# Shaping an antibody interface with ClpS

The starting design is an antibody Fv modelled against helices and loops of the bacterial ATP-dependent Clp protease adapter protein ClpS.

Target sequence: MAKEQSATKERQHTNLREPRRYKVTIYNDDFTTMEFVVKILTQVFFKSETEAEALMLQVHHSDKAVVGIYSYDVATSKVRKATNMAREEGFPLRLTVEPEE

Starting design: VH: EVQLQESGPSLVKPSQTLSLTCSVTGDSVASDNWSWIRKFPGNKLEYMGYISKDGIKYYHPSLKSRISITRDTSKNQYYLQLNSVTTEDTATYYCASDSYDVWGAGTTVTVSS VL: DIVLTQSPATLSVTPGDSVSLSCRASQSVYDFLHWYQQKSHESPRLLIKYATTLLSGIPSRFSGSGSGTDFTLSINSVETEDFGMYFCQQIFSAPPTFGGGTKLEIK

Computed backbone of the complex, before any changes:
């Protein structure tokens, strides 16, 4: 059911020139350091230093930030990599993947 | 109101394991994140590590080979275990909440033969 | 590790004086810096978080300023209850680190 729906949505997006897009959101927590958040934004999400700093401050001040918009496979792969990196360093960092619309 | 209280031995011999308990009242140990901090003679503070509400642990790199932080939700307690202690581990040990706004009273541990 | 250097090491004042305590970081910590007070035989007490935010219940004579590498804790009109140790802590980079402290003592 979910795979069939995903395949149907993928064909609709391909027919309309693009696959369906998903936003990745990073959330604030009390233990993940903001230095680590910047590292994730630069190394996993390929943000410039200036852009990563702005997003980090947004996470700090607004409790979350959308950090990228990707196809489903790319979004979930990036979230998995970021989460694995966080857990290796003892950080409880949370990221989500949600449809853009 | 949240309260934290450390308990454990005040004297430990070198090479032994230091084991401390933090008893939590007024909150569930499973619903918050909890830290251990120590203060050496001479007023130097060192962050030792934490356990998160999800069971994720962080340890100071210099302690990582010999520290363990665990919890027991049924007793509403969390624990510090520090293996192979030396006289340089003599300190006052504090447990603290994740926001650092609630601290235990501290327990002084002397490592001496 | 980020080193925090507090100065002066000791500050001797008379009640009623206004004072400023310095904390300098070895690299930018933005505003991710906390201030603590610790009186003799007590645990540390969080006064200010994120450089400038005064915790509920802390007297308004305390204030914090600064960002990046240079931070100041100010006490307007020191009271006798304010004497003790003051520590800064950065939480931007792991491990979190503390400054060496400033002792505020009666002149």
């Amino acid at each position: 059911m979910a795979k069939e729906q995903s395949a149907t949505k993928e064909r609709q997006h391909t027919n309309l020139r693009e696959p369906r897009r998903y936003k990745v959101t990073i959330y604030n927590d009390d233990f993940t350091t903001m230095e680590f958040v910047v590292k994730i934004l630069t190394q996993v999400f390929f943000k410039s230093e200036t852009e990563a700093e702005a997003l980090m401050l947004q996470v700090h001040h607004s409790d979350k930030a959308v950090v990228g918009i990707y196809s489903y496979d790319v979004a979930t792969s990036k979230v998995r990599k970021a989460t694995n990196m966080a857990r290796e360093e003892g950080f409880p960092l949370r990221l989500t993947v949600e449809p853009e619309e | 109101e949240v309260q934290l209280q450390e308990s454990g031995p005040s004297l430990v011999k070198p090479s032994q394991t230091l084991s401390l308990t933090c008893s939590v009242t007024g909150d569930s140990v499973a619903s918050d994140n909890w830290s251990w901090i120590r203060k050496f003679p001479g007023n130097k503070l060192e962050y030792m590590g934490y356990i998160s509400k999800d069971g994720i642990k962080y340890y100071h790199p210099s302690l990582k080979s010999r520290i363990s932080i665990t919890r027991d939700t049924s007793k509403n307690q969390y624990y510090l275990q520090l293996n192979s202690v030396t006289t340089e581990d003599t300190a006052t040990y504090y447990c603290a909440s994740d926001s650092y706004d609630v601290w235990g009273a501290g327990t002084t541990v002397t490592v001496s033969s | 590790d980020i080193v925090l250097t507090q100065s002066p090491a000791t500050l001797s004042v008379t009640p009623g004086d206004s004072v400023s305590l310095s904390c300098r970081a070895s690299q930018s910590v933005y505003d991710f810096l906390h201030w603590y007070q610790q009186k003799s035989h007590e645990s540390p007490r969080l006064l200010i978080k994120y450089a400038t935010t005064l915790l509920s219940g802390i007297p308004s004579r305390f204030s914090g300023s600064g960002s990046g590498t240079d931070f100041t804790l100010s006490i307007n009109s020191v009271e006798t209850e304010d004497f003790g140790m003051y520590f800064c802590q950065q939480i931007f980079s792991a491990p979190p680190t503390f400054g060496g402290g400033t002792k505020l003592e009666i002149k």

Binder residues are marked HC (heavy chain) or LC (light chain), and numbering is sequential along each chain. The HC sits on the target loops bearing D30, F31, G90 and P92, while the LC meets the helical target residues M34, E35, E53, M56 and H60. All structures and binding effects here are computed predictions rather than measurements. Each candidate is built from and compared with the incumbent, the best design so far.

## Candidate 1

Problem: LC D31 hydrogen-bonds to target H60, and LC F32 rests against target M34, M56 and H60. Could LC D31Q + LC F32L give the binder a tighter hold?

Solution: No, a far looser hold is predicted. No reliable bound arrangement emerges, so neither mutation can be singled out.

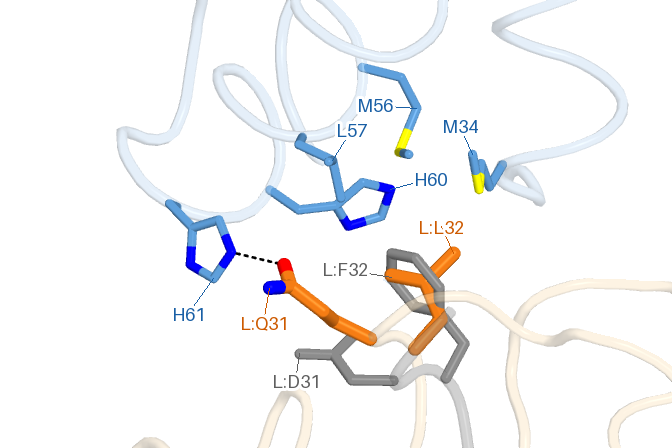
LC D31Q + LC F32L, with old side chains gray and new ones orange, beside target M34, M56, L57, H60 and H61 in blue. Each close-up shows one of several predicted models, with close polar atoms joined by dashes; some don't hold up in repeat predictions, and the text doesn't count them.

## Candidate 2

Problem: HC Y58 grazes target E89 and G90, and LC D31 hydrogen-bonds to target H60. True or false: HC Y58A + LC D31E changes predicted binding very little.

Solution: True, and the starting design stays. HC A58 contacts target G90, while LC E31 lies against target H60 and hydrogen-bonds to H61. LC F32 gains target L57, but LC A94 loses target F91. These shifts may offset one another.

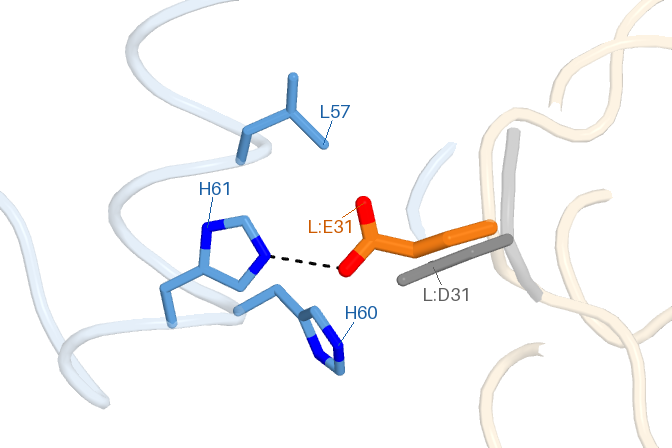
LC D31E with target L57, H60 and H61.

## Candidate 3

Problem: HC K57 just reaches target G90, and LC F32 contacts target M34, M56 and H60. Pick the word for binding with HC K57I + LC F32L: stronger or weaker?

Solution: Stronger, by prediction, and both mutations carry forward. HC I57 still only grazes target G90. LC L32 keeps target M34 and H60 but releases M56, and LC Y30 gains target L57. The contacts do not show which mutation helps. Since leucine is acceptable here, LC D31Q becomes the likelier culprit in candidate 1.

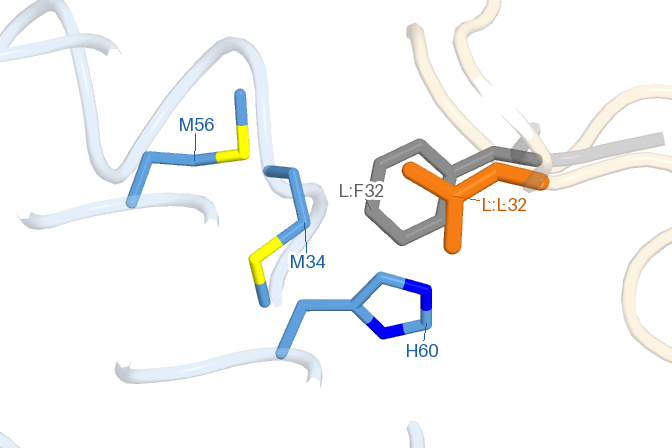
LC F32L with target M34, M56 and H60.

## Candidate 4

Problem: HC D98, in CDR-H3, lies against target F31 and the likewise negative D30. I'm worried HC D98G might wreck binding. Should I be?

Solution: No, predicted binding improves greatly, making this the incumbent. HC G98 only skims those residues, while HC N33 gains a hydrogen bond to target D30 and HC S52 meets target P92. Removing the carboxylate probably relieves charge repulsion and gives neighbouring residues room to settle.

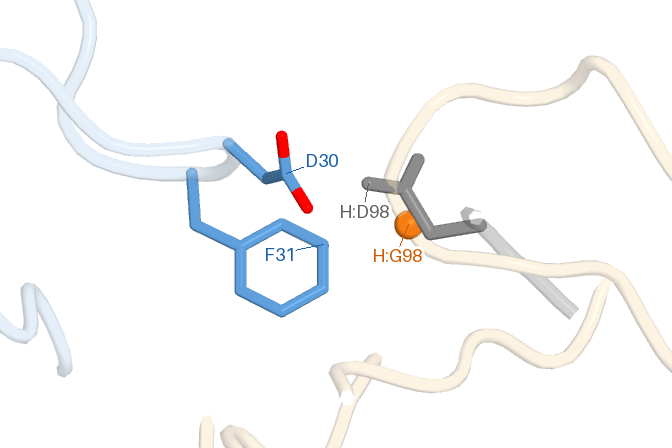
HC D98G with target D30 and F31.

## Candidate 5

Problem: In CDR-L1, LC D31 hydrogen-bonds to target H60, and LC L32 touches target M34 and H60. Classify LC D31S + LC L32D as affinity-enhancing, affinity-reducing or neutral.

Solution: Strongly affinity-reducing, as modelled. LC S31 makes no lasting contact, LC D32 hardly reaches target M34, and LC Y30 trades target M56 for M34. Losing a hydrogen bond and placing a charge beside nonpolar methionine may both contribute.

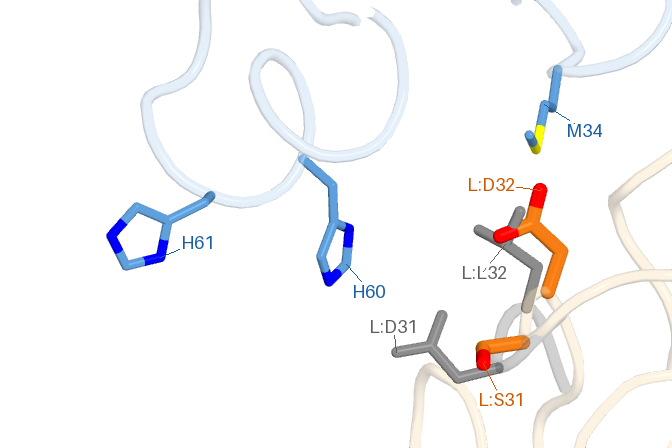
LC D31S + LC L32D with target M34, H60 and H61.

## Candidate 6

Problem: HC Y50 contacts target F31 and hydrogen-bonds to the backbone of G90. LC Y30 hydrogen-bonds to target E53 and leans on M56. If the binder carried HC Y50N + LC Y30N, would binding get stronger?

Solution: No, it is predicted to weaken sharply. HC N50 keeps target F31 and LC N30 touches target M34, but both hydrogen bonds disappear, as does the one from HC N33 to target D30. Asparagine probably lacks the reach and surface of tyrosine, though the two effects are not separated.

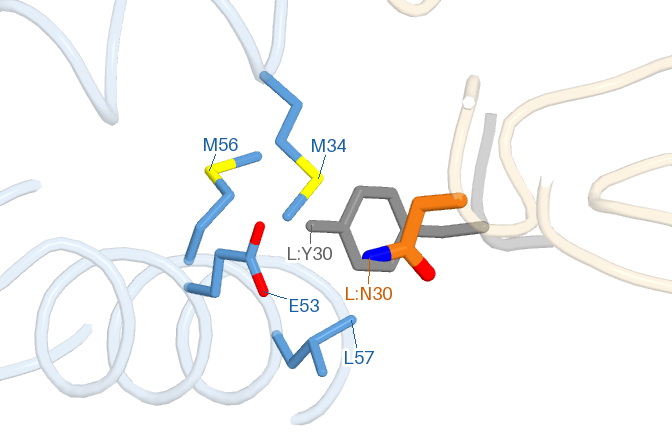
LC Y30N with target M34, E53, M56 and L57.

## Candidate 7

Problem: HC G98 skims target D30 and F31. Could HC G98Y tighten the binder's hold?

Solution: No, the computed hold is much looser. Tyrosine presses against both residues and LC F92 gains a backbone hydrogen bond with target M34, but HC S52 loses target P92. Bulk here may disturb how the HC sits, even while adding contact.

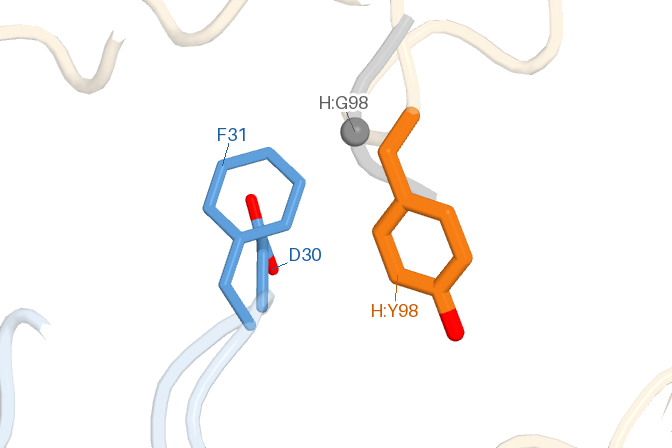
HC G98Y with target D30 and F31.

## Candidate 8

Problem: LC Y30 rests on target E53 and M56, hydrogen-bonding to the former. True or false: compared with the incumbent, LC Y30I changes binding very little.

Solution: False; predicted binding deteriorates severely. The binder cannot be placed with confidence, so its new contacts are unknown. Isoleucine, like asparagine earlier, lacks the ring and far-reaching hydroxyl that seem to suit this site.

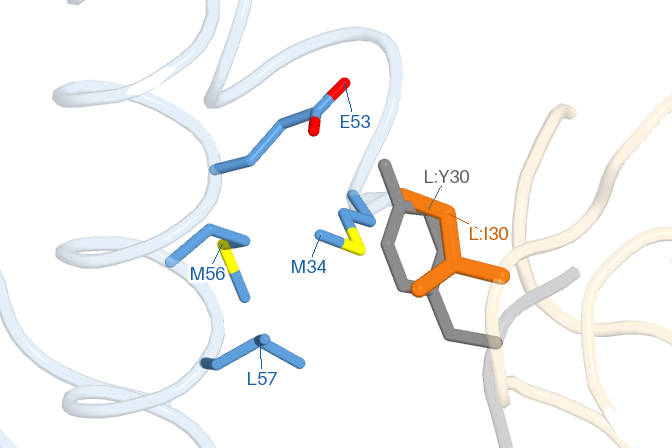
LC Y30I with target M34, E53, M56 and L57.

## Candidate 9

Problem: HC G98 lightly touches target D30 and F31, and LC A94 sits against target F91. Is binding with HC G98A + LC A94S stronger or weaker?

Solution: Much weaker, by prediction. HC A98 makes fuller contact with target D30 and F31, while LC S94 only brushes target T33, E35 and F91. The added methyl may crowd the loop, or serine may suit the aromatic neighbour poorly; either could be responsible.

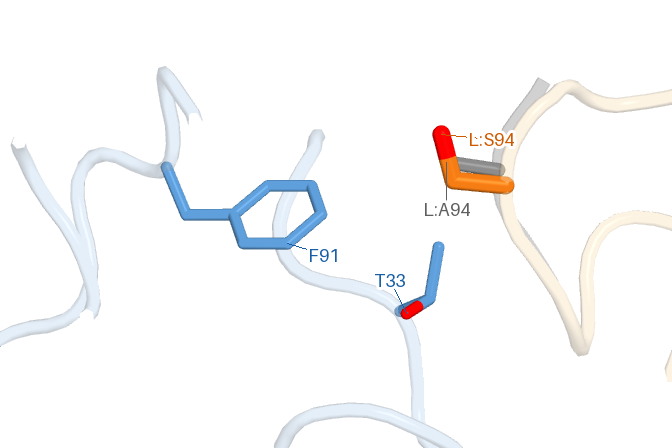
LC A94S with target T33 and F91.

## Candidate 10

Problem: LC Y50, in CDR-L2, lies against target H60. Should I worry that LC Y50F might wreck binding?

Solution: Yes, binding is predicted to worsen greatly. Phenylalanine still meets target H60, so the contacts do not explain the loss. The hydroxyl appears to matter despite making no modelled hydrogen bond to the target.

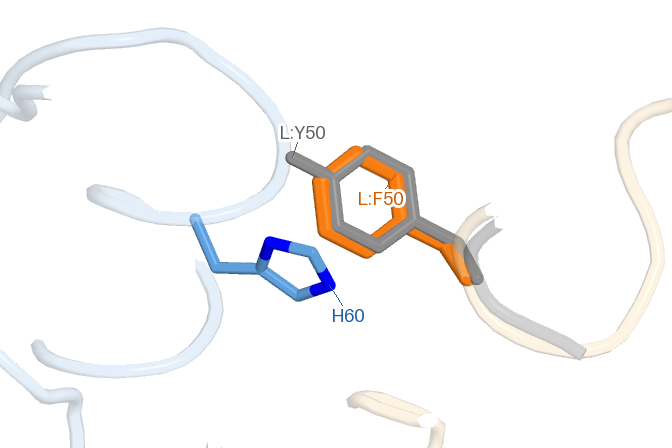
LC Y50F with target H60.

## Candidate 11

Problem: HC S35, in CDR-H1, grazes target F31. Is HC S35P affinity-enhancing, affinity-reducing or neutral?

Solution: Neutral, as computed, so the incumbent stays. Proline's contact is equally slight. HC Y58 gains target G90, while HC N33 loses its hydrogen bond to target D30 and HC S52 loses target F31. This position's marginal role may explain the tolerance.

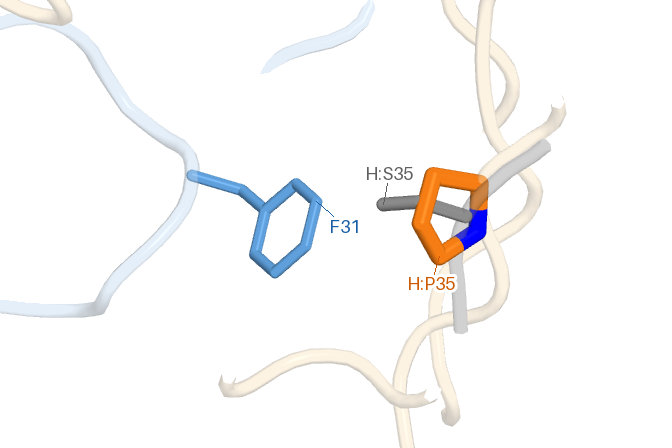
HC S35P with target F31.

## Candidate 12

Problem: HC S52 touches target F31 and P92. LC F92 covers target M34 and E35, sharing a backbone hydrogen bond with the latter. With HC S52N + LC F92L, would binding get stronger?

Solution: No, it is expected to weaken drastically, and no dependable placement emerges. Crowding by asparagine and loss of the aromatic ring are both plausible causes.

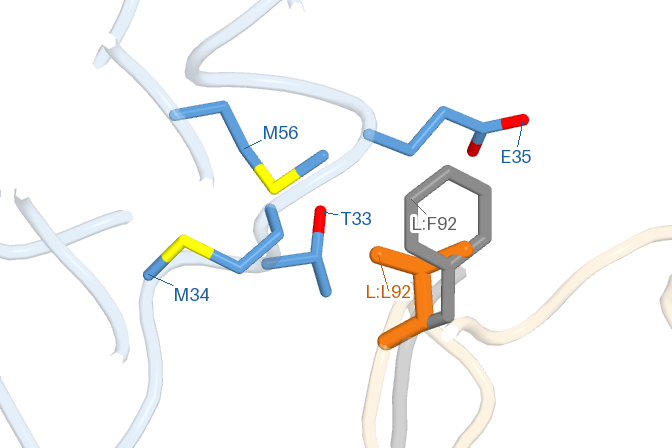
LC F92L, overlaid on the earlier design's pose, with target T33, M34, E35 and M56.

## Candidate 13

Problem: HC S99 brushes target D30, and LC F92, in CDR-L3, contacts target M34 and E35. Could HC S99T + LC F92Y give a tighter hold?

Solution: No, the predicted hold stays similar, and neither mutation is kept. Both new residues preserve the old contacts, including the backbone hydrogen bond to target E35. Tyrosine's ring probably does the same job as phenylalanine's.

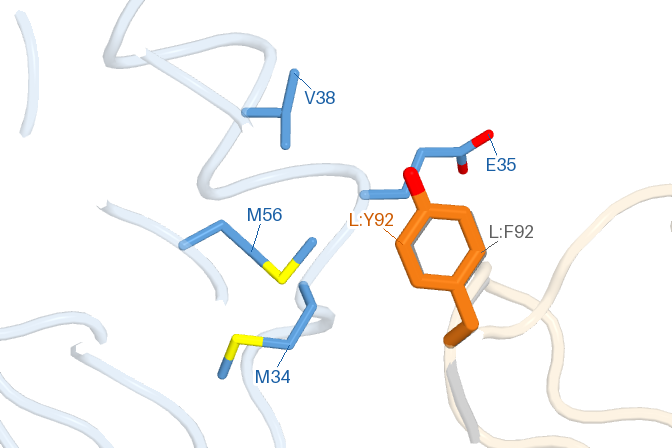
LC F92Y with target M34, E35, V38 and M56.

## Candidate 14

Problem: HC Y50, in CDR-H2, touches target F31 and hydrogen-bonds to the backbone of G90. True or false: HC Y50L changes predicted binding very little.

Solution: True, and the incumbent remains. Leucine loses the hydrogen bond but keeps target F31, where HC Y47 and HC Y58 take over from HC N33 and HC S52. Nonpolar contact may suffice here. That hints at LC Y30N as a cause of candidate 6's decline, without clearing HC Y50N.

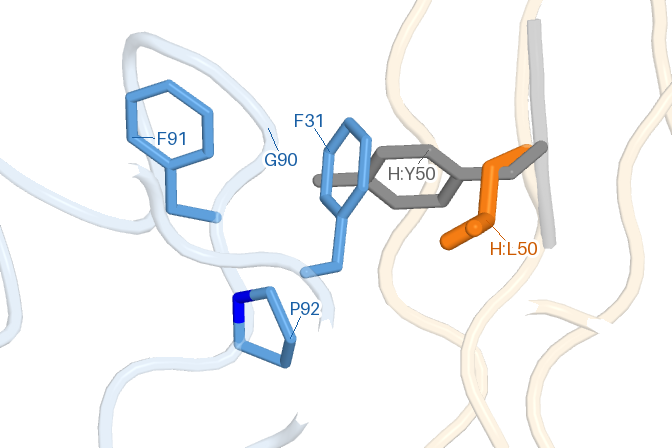
HC Y50L with target F31, G90, F91 and P92.

## Candidate 15

Problem: HC I56 nestles against target R87, G90 and P92, and HC G98 skims target D30 and F31. Pick the word for binding with HC I56V + HC G98R: stronger or weaker?

Solution: Weaker, by a large predicted margin. HC V56 keeps those contacts and adds target F91. HC R98 scarcely reaches target D30 and forms no salt bridge despite its opposite charge. Arginine's bulk is the likelier problem, given candidate 7, but its effect is not isolated.

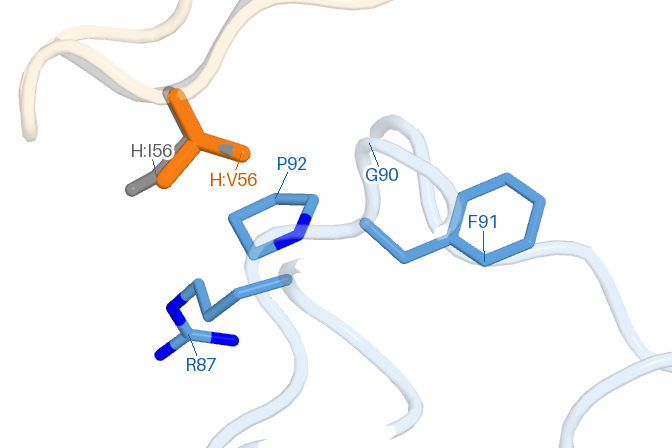
HC I56V with target R87, G90, F91 and P92.

## Candidate 16

Problem: LC F92 rests on target M34 and E35, with a backbone hydrogen bond to the latter. I'm worried LC F92T might ruin binding. Should I be?

Solution: Yes, predicted binding is far worse, and no trustworthy bound structure emerges. Small, branched threonine probably cannot replace the ring's broad surface, which fits the leucine and tyrosine candidates at this position.

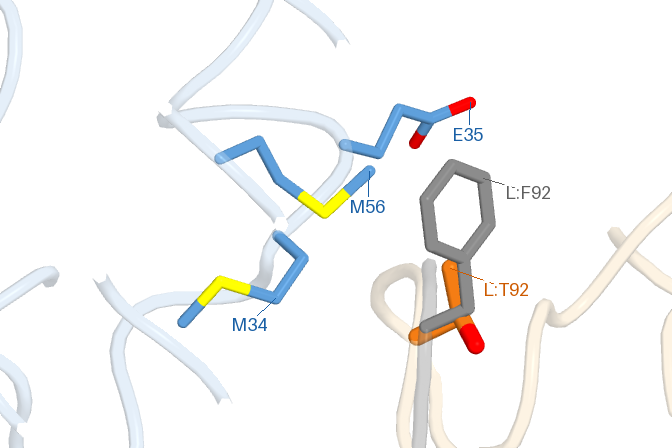
LC F92T, overlaid on the earlier design's pose, with target M34, E35 and M56.

## What ClpS wants from a binder

The overall best is candidate 4, carrying HC K57I + HC D98G + LC F32L. It has a confidently modelled interface and is predicted to bind far better than the start.

Final design: VH: EVQLQESGPSLVKPSQTLSLTCSVTGDSVASDNWSWIRKFPGNKLEYMGYISKDGIIYYHPSLKSRISITRDTSKNQYYLQLNSVTTEDTATYYCASGSYDVWGAGTTVTVSS VL: DIVLTQSPATLSVTPGDSVSLSCRASQSVYDLLHWYQQKSHESPRLLIKYATTLLSGIPSRFSGSGSGTDFTLSINSVETEDFGMYFCQQIFSAPPTFGGGTKLEIK

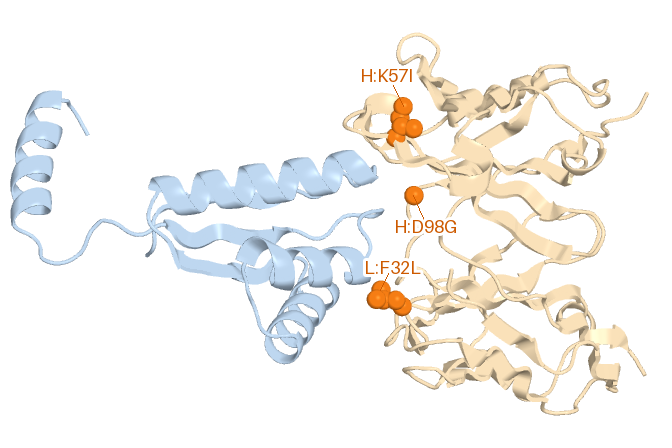
The final complex, with the target pale blue, the binder pale orange and side chains that differ from the start as orange spheres.

At the target's D30 and F31 loop, the predictions favor glycine at HC 98, with HC N33 supplying a hydrogen bond and tyrosine or leucine at HC 50 covering the target ring. HC S52 and nonpolar HC I56 meet the loop around target P92.

Along the helices, they favor tyrosines at LC 30 and LC 50, an acidic hydrogen-bond partner at LC 31, and an aromatic ring at LC 92. Leucine suits LC 32, though its gain comes paired with HC K57I. LC S93 hydrogen-bonds to target E35, and small, nonpolar LC A94 meets target F91.

The predictions argue against negative charge or bulk at HC 98, replacing either of those LC tyrosines, and losing the ring at LC 92. Less certainly, because the evidence comes from paired mutations, they disfavor glutamine or serine at LC 31, aspartate at LC 32 and serine at LC 94.